The target is a ubiquitin-like domain-containing protein from Rhizophagus.

Target sequence: MDDNNITINCLIIPIGKLMNIPCIKVMQSITIGRSRGYSELKTAIQSRLGVPFNQIPLKICIIQVGSTIEREMDMHEDFIDIFDEEPKAEHFHFTVYPK

Starting minibinder sequence: SSEALERRLFRRILRLVMREDPEAPGYRDRLRRLASRFVRTALRESERHADMSPEQIERLVDQFVELMIEAARRLRAQ

Backbone model:
Amino acid sequence: MDDNNITINCLIIPIGKLMNIPCIKVMQSITIGRSRGYSELKTAIQSRLGVPFNQIPLKICIIQVGSTIEREMDMHEDFIDIFDEEPKAEHFHFTVYPK
Amino acid sequence: SSEALERRLFRRILRLVMREDPEAPGYRDRLRRLASRFVRTALRESERHADMSPEQIERLVDQFVELMIEAARRLRAQ
């Protein structure tokens, strides 16, 4: 049993095919198991975006703690690899772009 | 309604990101005023604002602004 969850803040960048997403979906707070990773995050985001936006190919980037420096999330990374400590509520941790 | 206001704020943010030069004088300040209202509204509706200090909310708003500026810069570089 995974007894640790994290809450992560994702920012959906509303450009290109994501331009018309409802504004309430731009900021996503997701509580998810610490041992999860790319696949589960992508699925969670797609589910929250819903039809018709859930079919849009996505690029997920990791934001360096409290900054604007981003790198593309590797599909084999899990949250244990990414977070040394509890992600802070006052930061965005991921950006999501249309690919 | 608050949904209608939130939608108007978002569309103005989107216009800044998509159409205006992020290096223009006053851009950051205009974006920040819109972003502050938008982010605070979104936090209130999620009830997360009760768990965050004013300083923490300010940090989230500041980061939102910088991430949108970076997105605008990338779009113009294409």
């Amino acid at each position: 049993m995974d007894d640790n969850n994290i809450t992560i803040n994702c920012l959906i960048i509303p450009i290109g095919k994501l331009m018309n997403i409802p504004c309430i979906k731009v900021m996503q707070s997701i509580t998810i198991g610490r041992s999860r990773g790319y696949s589960e995050l992508k699925t969670a985001i797609q589910s929250r975006l819903g039809v018709p936006f859930n079919q849009i190919p996505l690029k997920i980037c990791i934001i360096q703690v409290g900054s604007t420096i981003e790198r593309e999330m590797d599909m084999h990374e899990d949250f244990i690899d990414i977070f040394d400590e509890e992600p802070k509520a006052e930061h965005f941790h991921f950006t999501v772009y249309p690919k | 309604s608050s949904e209608a206001l939130e939608r108007r704020l978002f569309r103005r943010i989107l216009r800044l990101v998509m159409r205006e030069d992020p290096e223009a004088p006053g851009y950051r300040d205009r974006l920040r005023r819109l972003a502050s209202r938008f982010v605070r509204t979104a936090l209130r509706e999620s009830e997360r604002h009760a768990d965050m200090s004013p300083e923490q909310i300010e940090r989230l708003v500041d980061q939102f602004v910088e991430l949108m500026i970076e997105a605008a810069r990338r779009l113009r570089a294409q």

Every structure and outcome here comes from computation, and no affinity has been measured.

What happens when the binder takes M52->I and E66->T? This candidate ranks far worse than its parent, the starting design. In a binder loop, M52 rests against the target's E90, a contact that the shorter, branched isoleucine fails to hold. On helix 3, threonine still meets target T68 as glutamate does. The loop looks like the likelier culprit, though the pairing leaves that open.

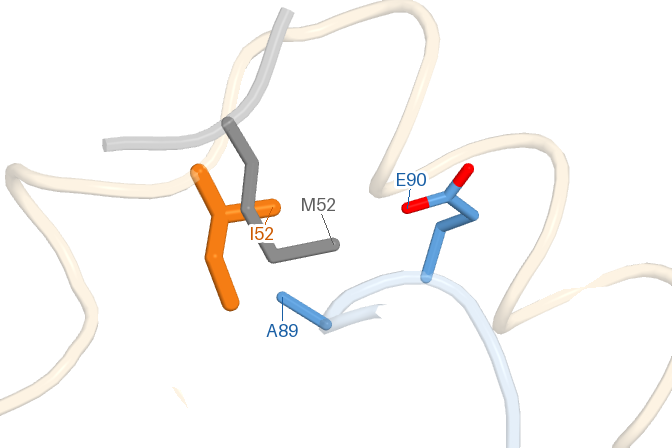
M52->I beside target A89 and E90, with the old side chain in gray, the new one in orange and target residues in blue. Each close-up shows one of several predicted models, with close polar atoms joined by dashes; some don't hold up in repeat predictions, and the text doesn't count them.

How do L14->I and R48->D fare? They are expected to hurt badly. Either side chain at position 14, on helix 1, touches target P14. The binder's loop residue R48 lies against target S29 and hydrogen-bonds to N9 and the backbone of A89, whereas aspartate bonds only to S29. Binder R59 also loses target E90. A short acid may simply be unable to span this surface.

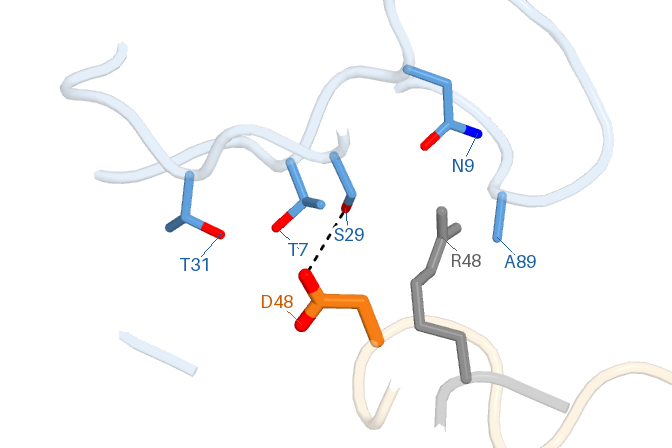
R48->D among target T7, N9, S29, T31 and A89.

What about Q63->M and F64->W, neighbors on helix 3? The candidate ranks far worse. Binder Q63 hydrogen-bonds to the target backbone at S67 and F92, and methionine trades those bonds for packing against I63, H91 and F92. Tryptophan keeps the phenylalanine's contacts with target L11 and F92 and adds M27, while binder F38 loses target V26. The extra packing may not repay the missing bonds, or the larger ring may disturb the fit.

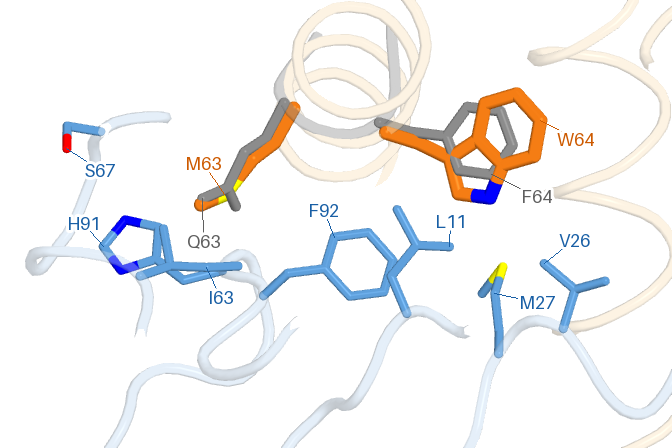
Q63->M and F64->W with target residues including L11, M27, S67 and F92.

Does pairing Q63->I with R74->G make a difference? It ranks far worse, and the starting design remains the parent. Isoleucine cannot form Q63's side-chain hydrogen bonds. Further along helix 3, glycine removes an arginine that makes a salt bridge with target E70 and a hydrogen bond to Y97. The candidate cannot be placed reliably on the target, so its own contacts are unknown.

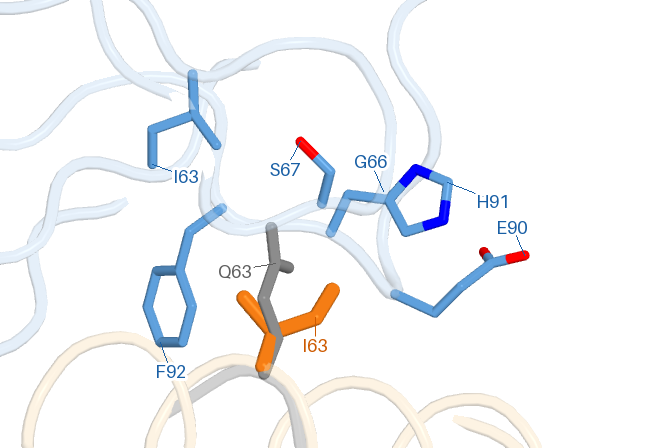
Q63->I laid onto the parent's pose, near target S67, H91 and F92.

Where do L60->M and M68->H, both on helix 3, take the design? It ranks better, and this candidate becomes the parent. Methionine keeps the leucine's contacts with target E90 and F92 but lets go of H91, while histidine takes over the contact with target L11. Elsewhere, binder H49 gains packing and a backbone hydrogen bond at target A89, binder L67 reaches target E70, and binder R59 leaves target E90. The gain may come from the surroundings settling differently, and neither change can claim it alone.

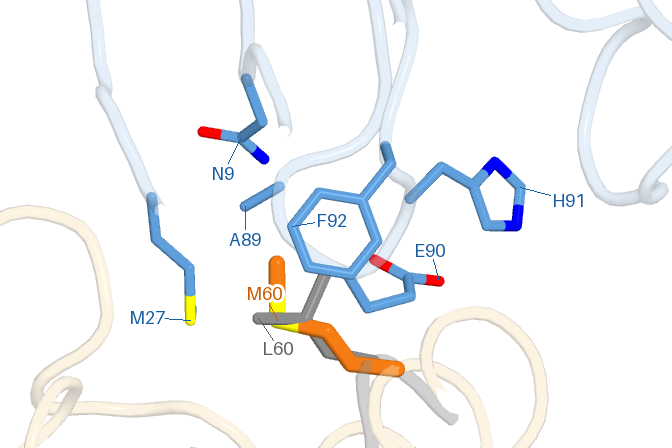
L60->M near target A89, E90, H91 and F92.

What comes of F38->I with M52->I? The pair is expected to hurt. On helix 2, F38 leans on target C23, while isoleucine only grazes C23 and V26. Loop position 52 shifts from target E90 to A89, and binder H49 loses its hold on A89. New contacts from binder E6 and F10 evidently do not compensate. M52->I again accompanies a setback, which casts suspicion on it without isolating it.

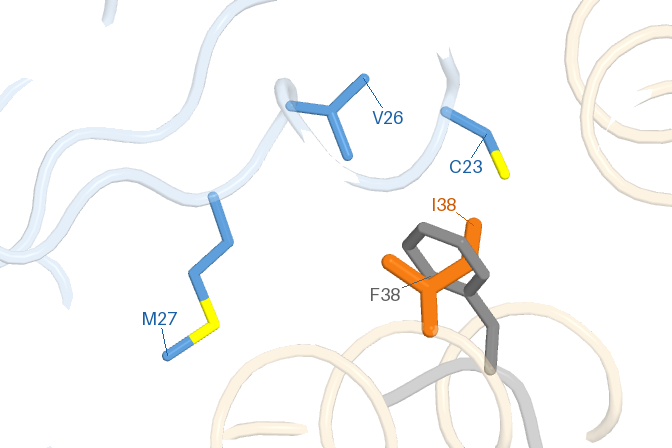
F38->I facing target C23, V26 and M27.

And if isoleucine replaces two arginines, through R7->I and R74->I? The result ranks far worse. On helix 1, position 7 only brushes target C23 before and after. At 74, the salt bridge to target E70 and the hydrogen bond to Y97 vanish, with no lasting contact in their place. That is the more visible cost, even as binder R48 gains a bond to target N9.

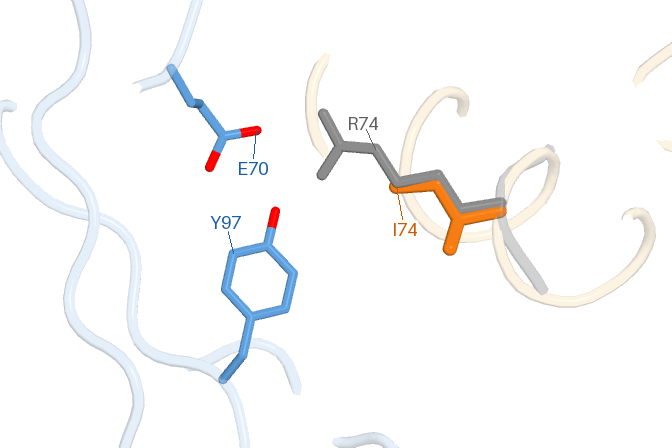
R74->I opposite target E70 and Y97.

How does helix 3 respond to Q56->Y and F64->M? These changes are expected to hurt a great deal. In the parent, Q56 hydrogen-bonds to target E90, and F64 sits against target L11 and F92. Tyrosine moves the polar group onto a bulky ring, while methionine gives up a flat aromatic face. Either could matter, but the modelled placement is too uncertain to show new contacts.

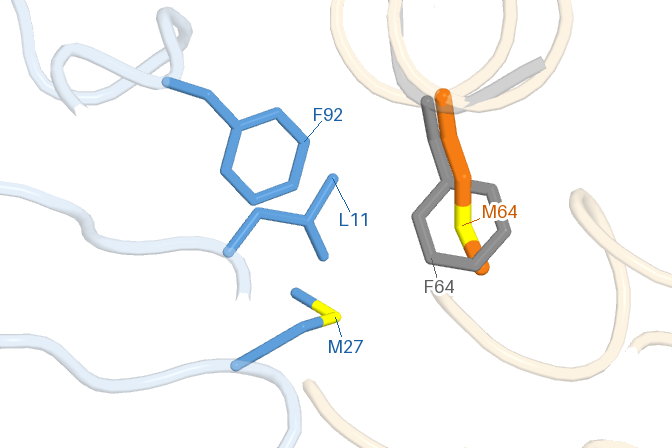
F64->M overlaid on the parent's pose, with target L11, M27 and F92.

What do R7->E and A71->V bring? This candidate ranks better and takes over as the parent. Where R7 skims target C23, glutamate packs against it and hydrogen-bonds to its backbone. On helix 3, A71 scarcely reaches target I13, but valine's extra methyl groups meet both I13 and Y97. Binder R11 also gains a bond to the backbone of target M19, although binder M18 loses target I15 and binder H49 loses target A89. Both changes firm up marginal contacts, so either could contribute.

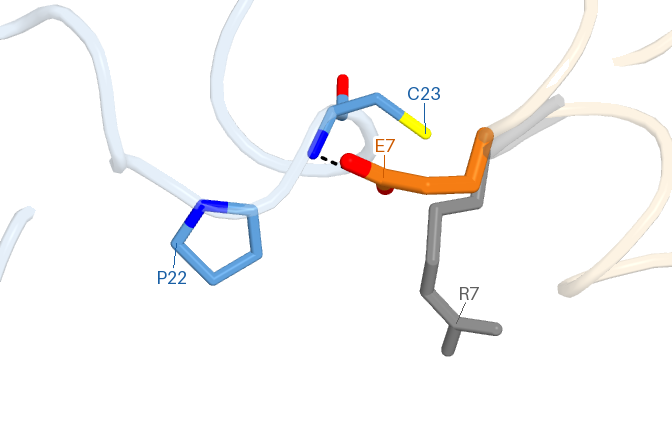
R7->E next to target P22 and C23.

What is the effect of L14->V and M18->N on helix 1? Together they are expected to help, and both are carried forward. The smaller valine preserves the contact with target P14. Asparagine stays against target M19, as methionine does, and its amide adds a hydrogen bond to the backbone of P14. Binder F10 picks up target I21 and binder R48 picks up target T7, while binder L67 leaves target L11. Satisfying a backbone group in this largely nonpolar loop is a plausible source of the gain.

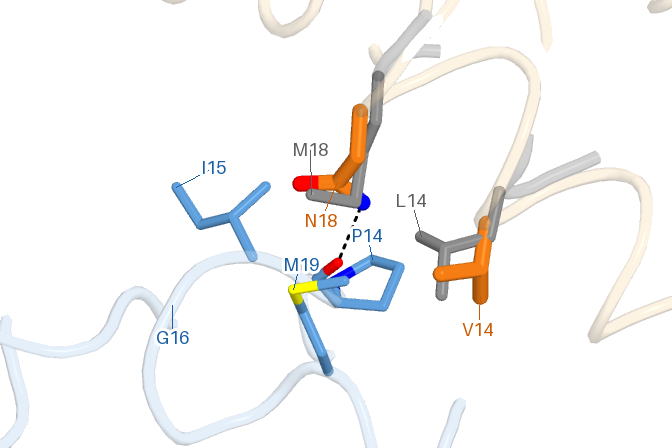
M18->N and L14->V along target P14, I15, G16 and M19.

Do D29->E and A42->M, on helix 2, shift the ranking? It stays about the same, so the parent is kept. Position 29 holds no stable contact with either acid. Methionine at 42 turns a faint touch on target M27 into packing against C23 and M27, and binder R48 moves its packing from target T7 to S29. The contacts do not explain why the added packing earns nothing.

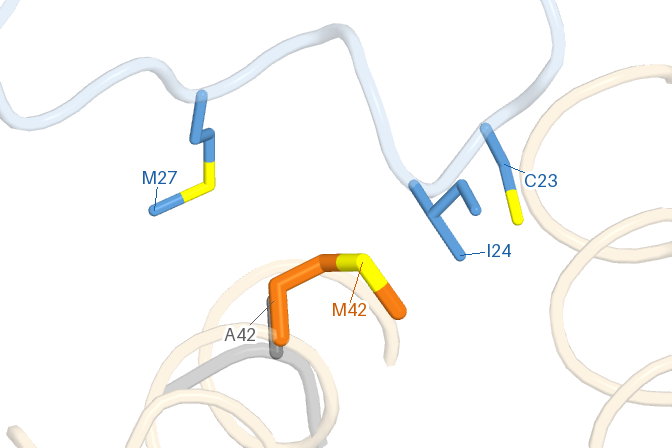
A42->M beside target C23, I24 and M27.

How about Q56->H with R74->W? The candidate ranks roughly level with the parent and is set aside. Histidine still touches target E90 but lacks glutamine's hydrogen bond. Tryptophan gives up the links to target E70 and Y97 and just brushes I15, while binder M52 gains target A89. This tempers the earlier results at 74: the salt bridge is dispensable in this setting, and the contacts do not say why the glycine and isoleucine candidates fare so differently.

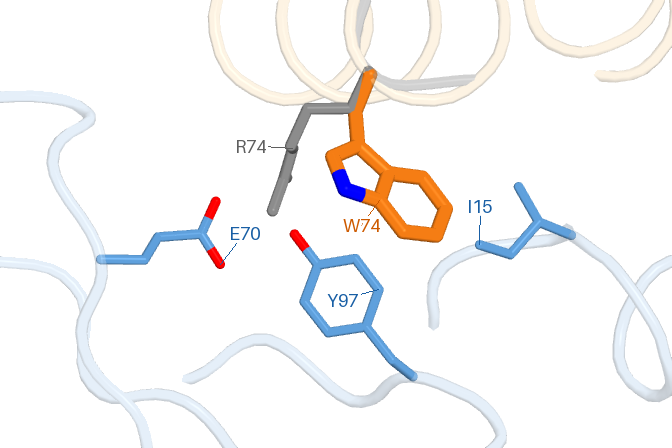
R74->W with target I15, E70 and Y97.

What follows from V14->R and V39->L? Little difference is expected, and the parent stays. Arginine keeps target P14, lies along M19 and bonds to its backbone, but binder R11 loses its bonds to the backbone of target M19 and I21. On helix 2, leucine gives up valine's contact with target M27 and only skims F92. Binder F10 also loses target I21, as binder V71 gains target I15. Gains and losses seem to cancel.

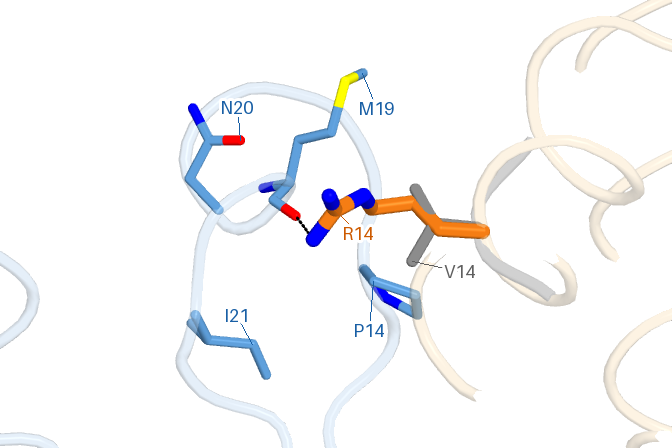
V14->R near target P14, M19, N20 and I21.

What if alanines go in, with E6->A and V71->A? The ranking hardly moves, and neither change is kept. Contact fades between binder position 6 and target C23, and between position 71 and target I13 and Y97. Binder L75 loses target I15, but binder V14, N18 and L67 gain target M19, I15 and L11, respectively. Those gains may cover for the smaller side chains. Although V71 arrives in an improved candidate, it does not appear essential here.

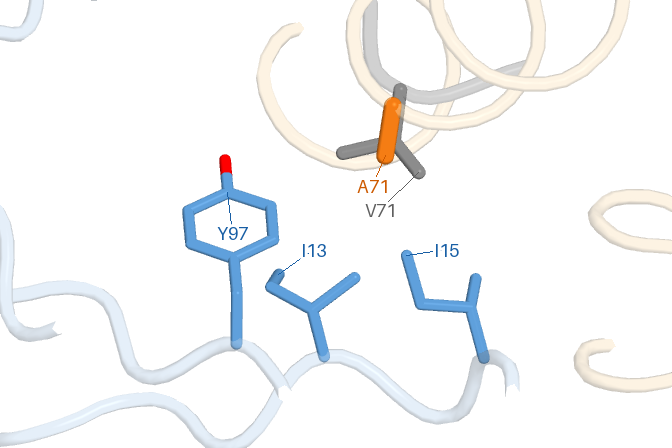
V71->A facing target I13, I15 and Y97.

Where do V17->M and M60->H land? They rank about even with the parent, which remains in place. On helix 1, V17 hardly reaches target I15, while the longer methionine meets P14. Histidine at 60 keeps target E90 and F92, adds H91 and bonds to the backbone of E90. Meanwhile, binder L67 exchanges target E70 and T95 for L11, and binder R48 exchanges target T7 for a backbone bond at A89. This looks like a reshuffling of contacts with no net benefit.

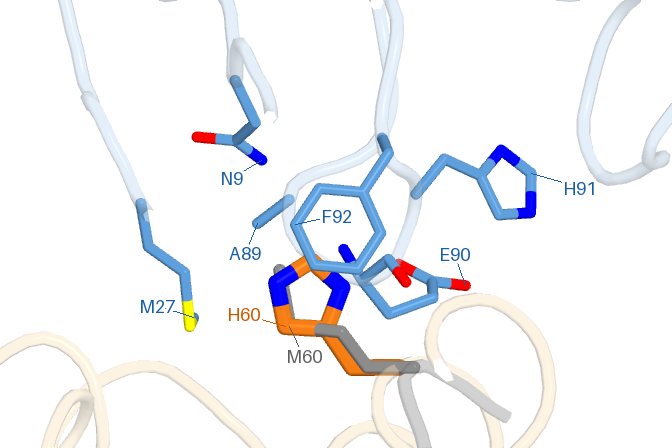
M60->H among target A89, E90, H91 and F92.

How does E6->A do alongside M60->A? The pair is expected to be about neutral, leaving the parent as it is. Alanine at 6 again loosens the contact with target C23, and alanine at 60 retains only a trace of methionine's packing with target E90 and F92. No new contacts appear, which suggests that neither long side chain carries much of the interface.

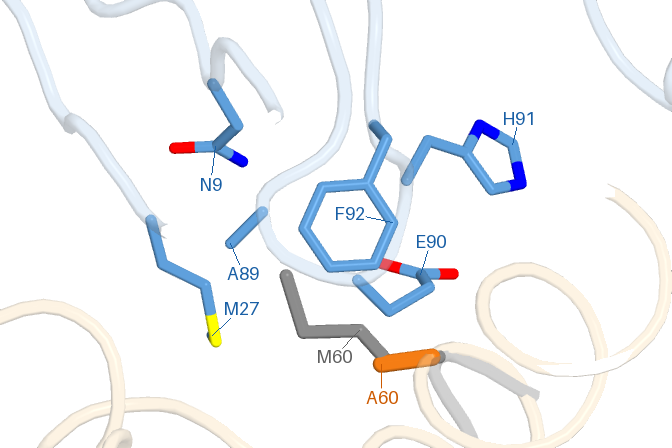
M60->A with target residues including E90 and F92.

What happens with F38->G and R48->Y? The candidate ranks much like the parent and is not adopted. Glycine erases the ring's contacts with target C23 and V26, and binder L43 loses target M27. Tyrosine keeps target T7, drops arginine's bond to S29 and reaches A89. Binder H49 gains a hydrogen bond to target N9, while binder R11 and M60 meet target N20 and M27, respectively. These additions may offset the missing ring, or F38 may matter less than its contacts imply.

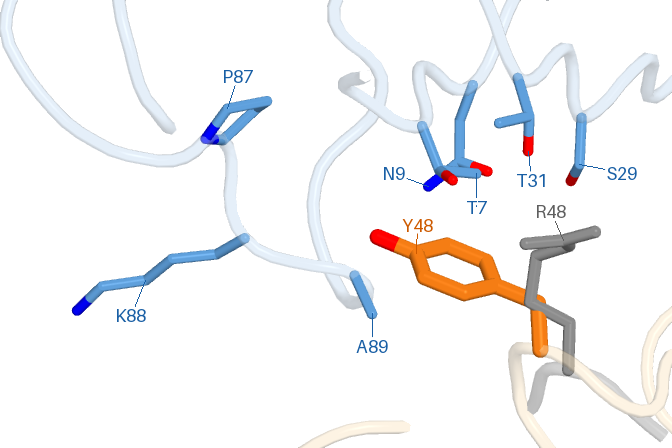
R48->Y near target T7, N9, S29 and A89.

The best design overall carries R7->E, L14->V, M18->N, L60->M, M68->H and A71->V. It ranks far better than the start, and its interface is predicted with confidence.

Final sequence: SSEALEERLFRRIVRLVNREDPEAPGYRDRLRRLASRFVRTALRESERHADMSPEQIERMVDQFVELHIEVARRLRAQ

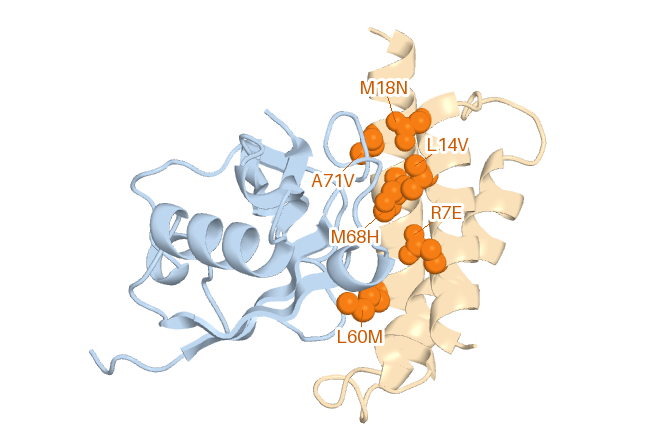
The whole final complex, with the target in pale blue, the binder in pale orange and side chains that differ from the start as orange spheres.

For this target, the predictions favor nonpolar packing along helix 3, supported by hydrogen bonds to the target's backbone. Binder F64 and L67 cover a patch formed by target L11, I63, F92 and T95, while binder Q63 bonds to the backbone at target S67 and F92. Glutamine at 63 and phenylalanine at 64 are the safest choices, since every candidate altering either ranks far worse, though always with a second change.

On helix 1, the favored arrangement places nonpolar F10 and V14 against target P14, with polar E7, R11 and N18 bonding to the target backbone between P14 and C23. In the binder's loop, the predictions favor methionine at 52 and a side chain with reach, arginine or tyrosine, at 48. Isoleucine at 52 and aspartate at 48 appear only in poorer candidates. Arginine is a sensible default at 74, opposite target E70, where tryptophan is tolerated but glycine and isoleucine are best avoided.

Binder positions 6, 60 and 71 are more forgiving, each accepting alanine once the rest is in place. Extra bulk at 17 or 42 brings no predicted advantage in the pairs tried, so more contact is not enough reason to keep a change.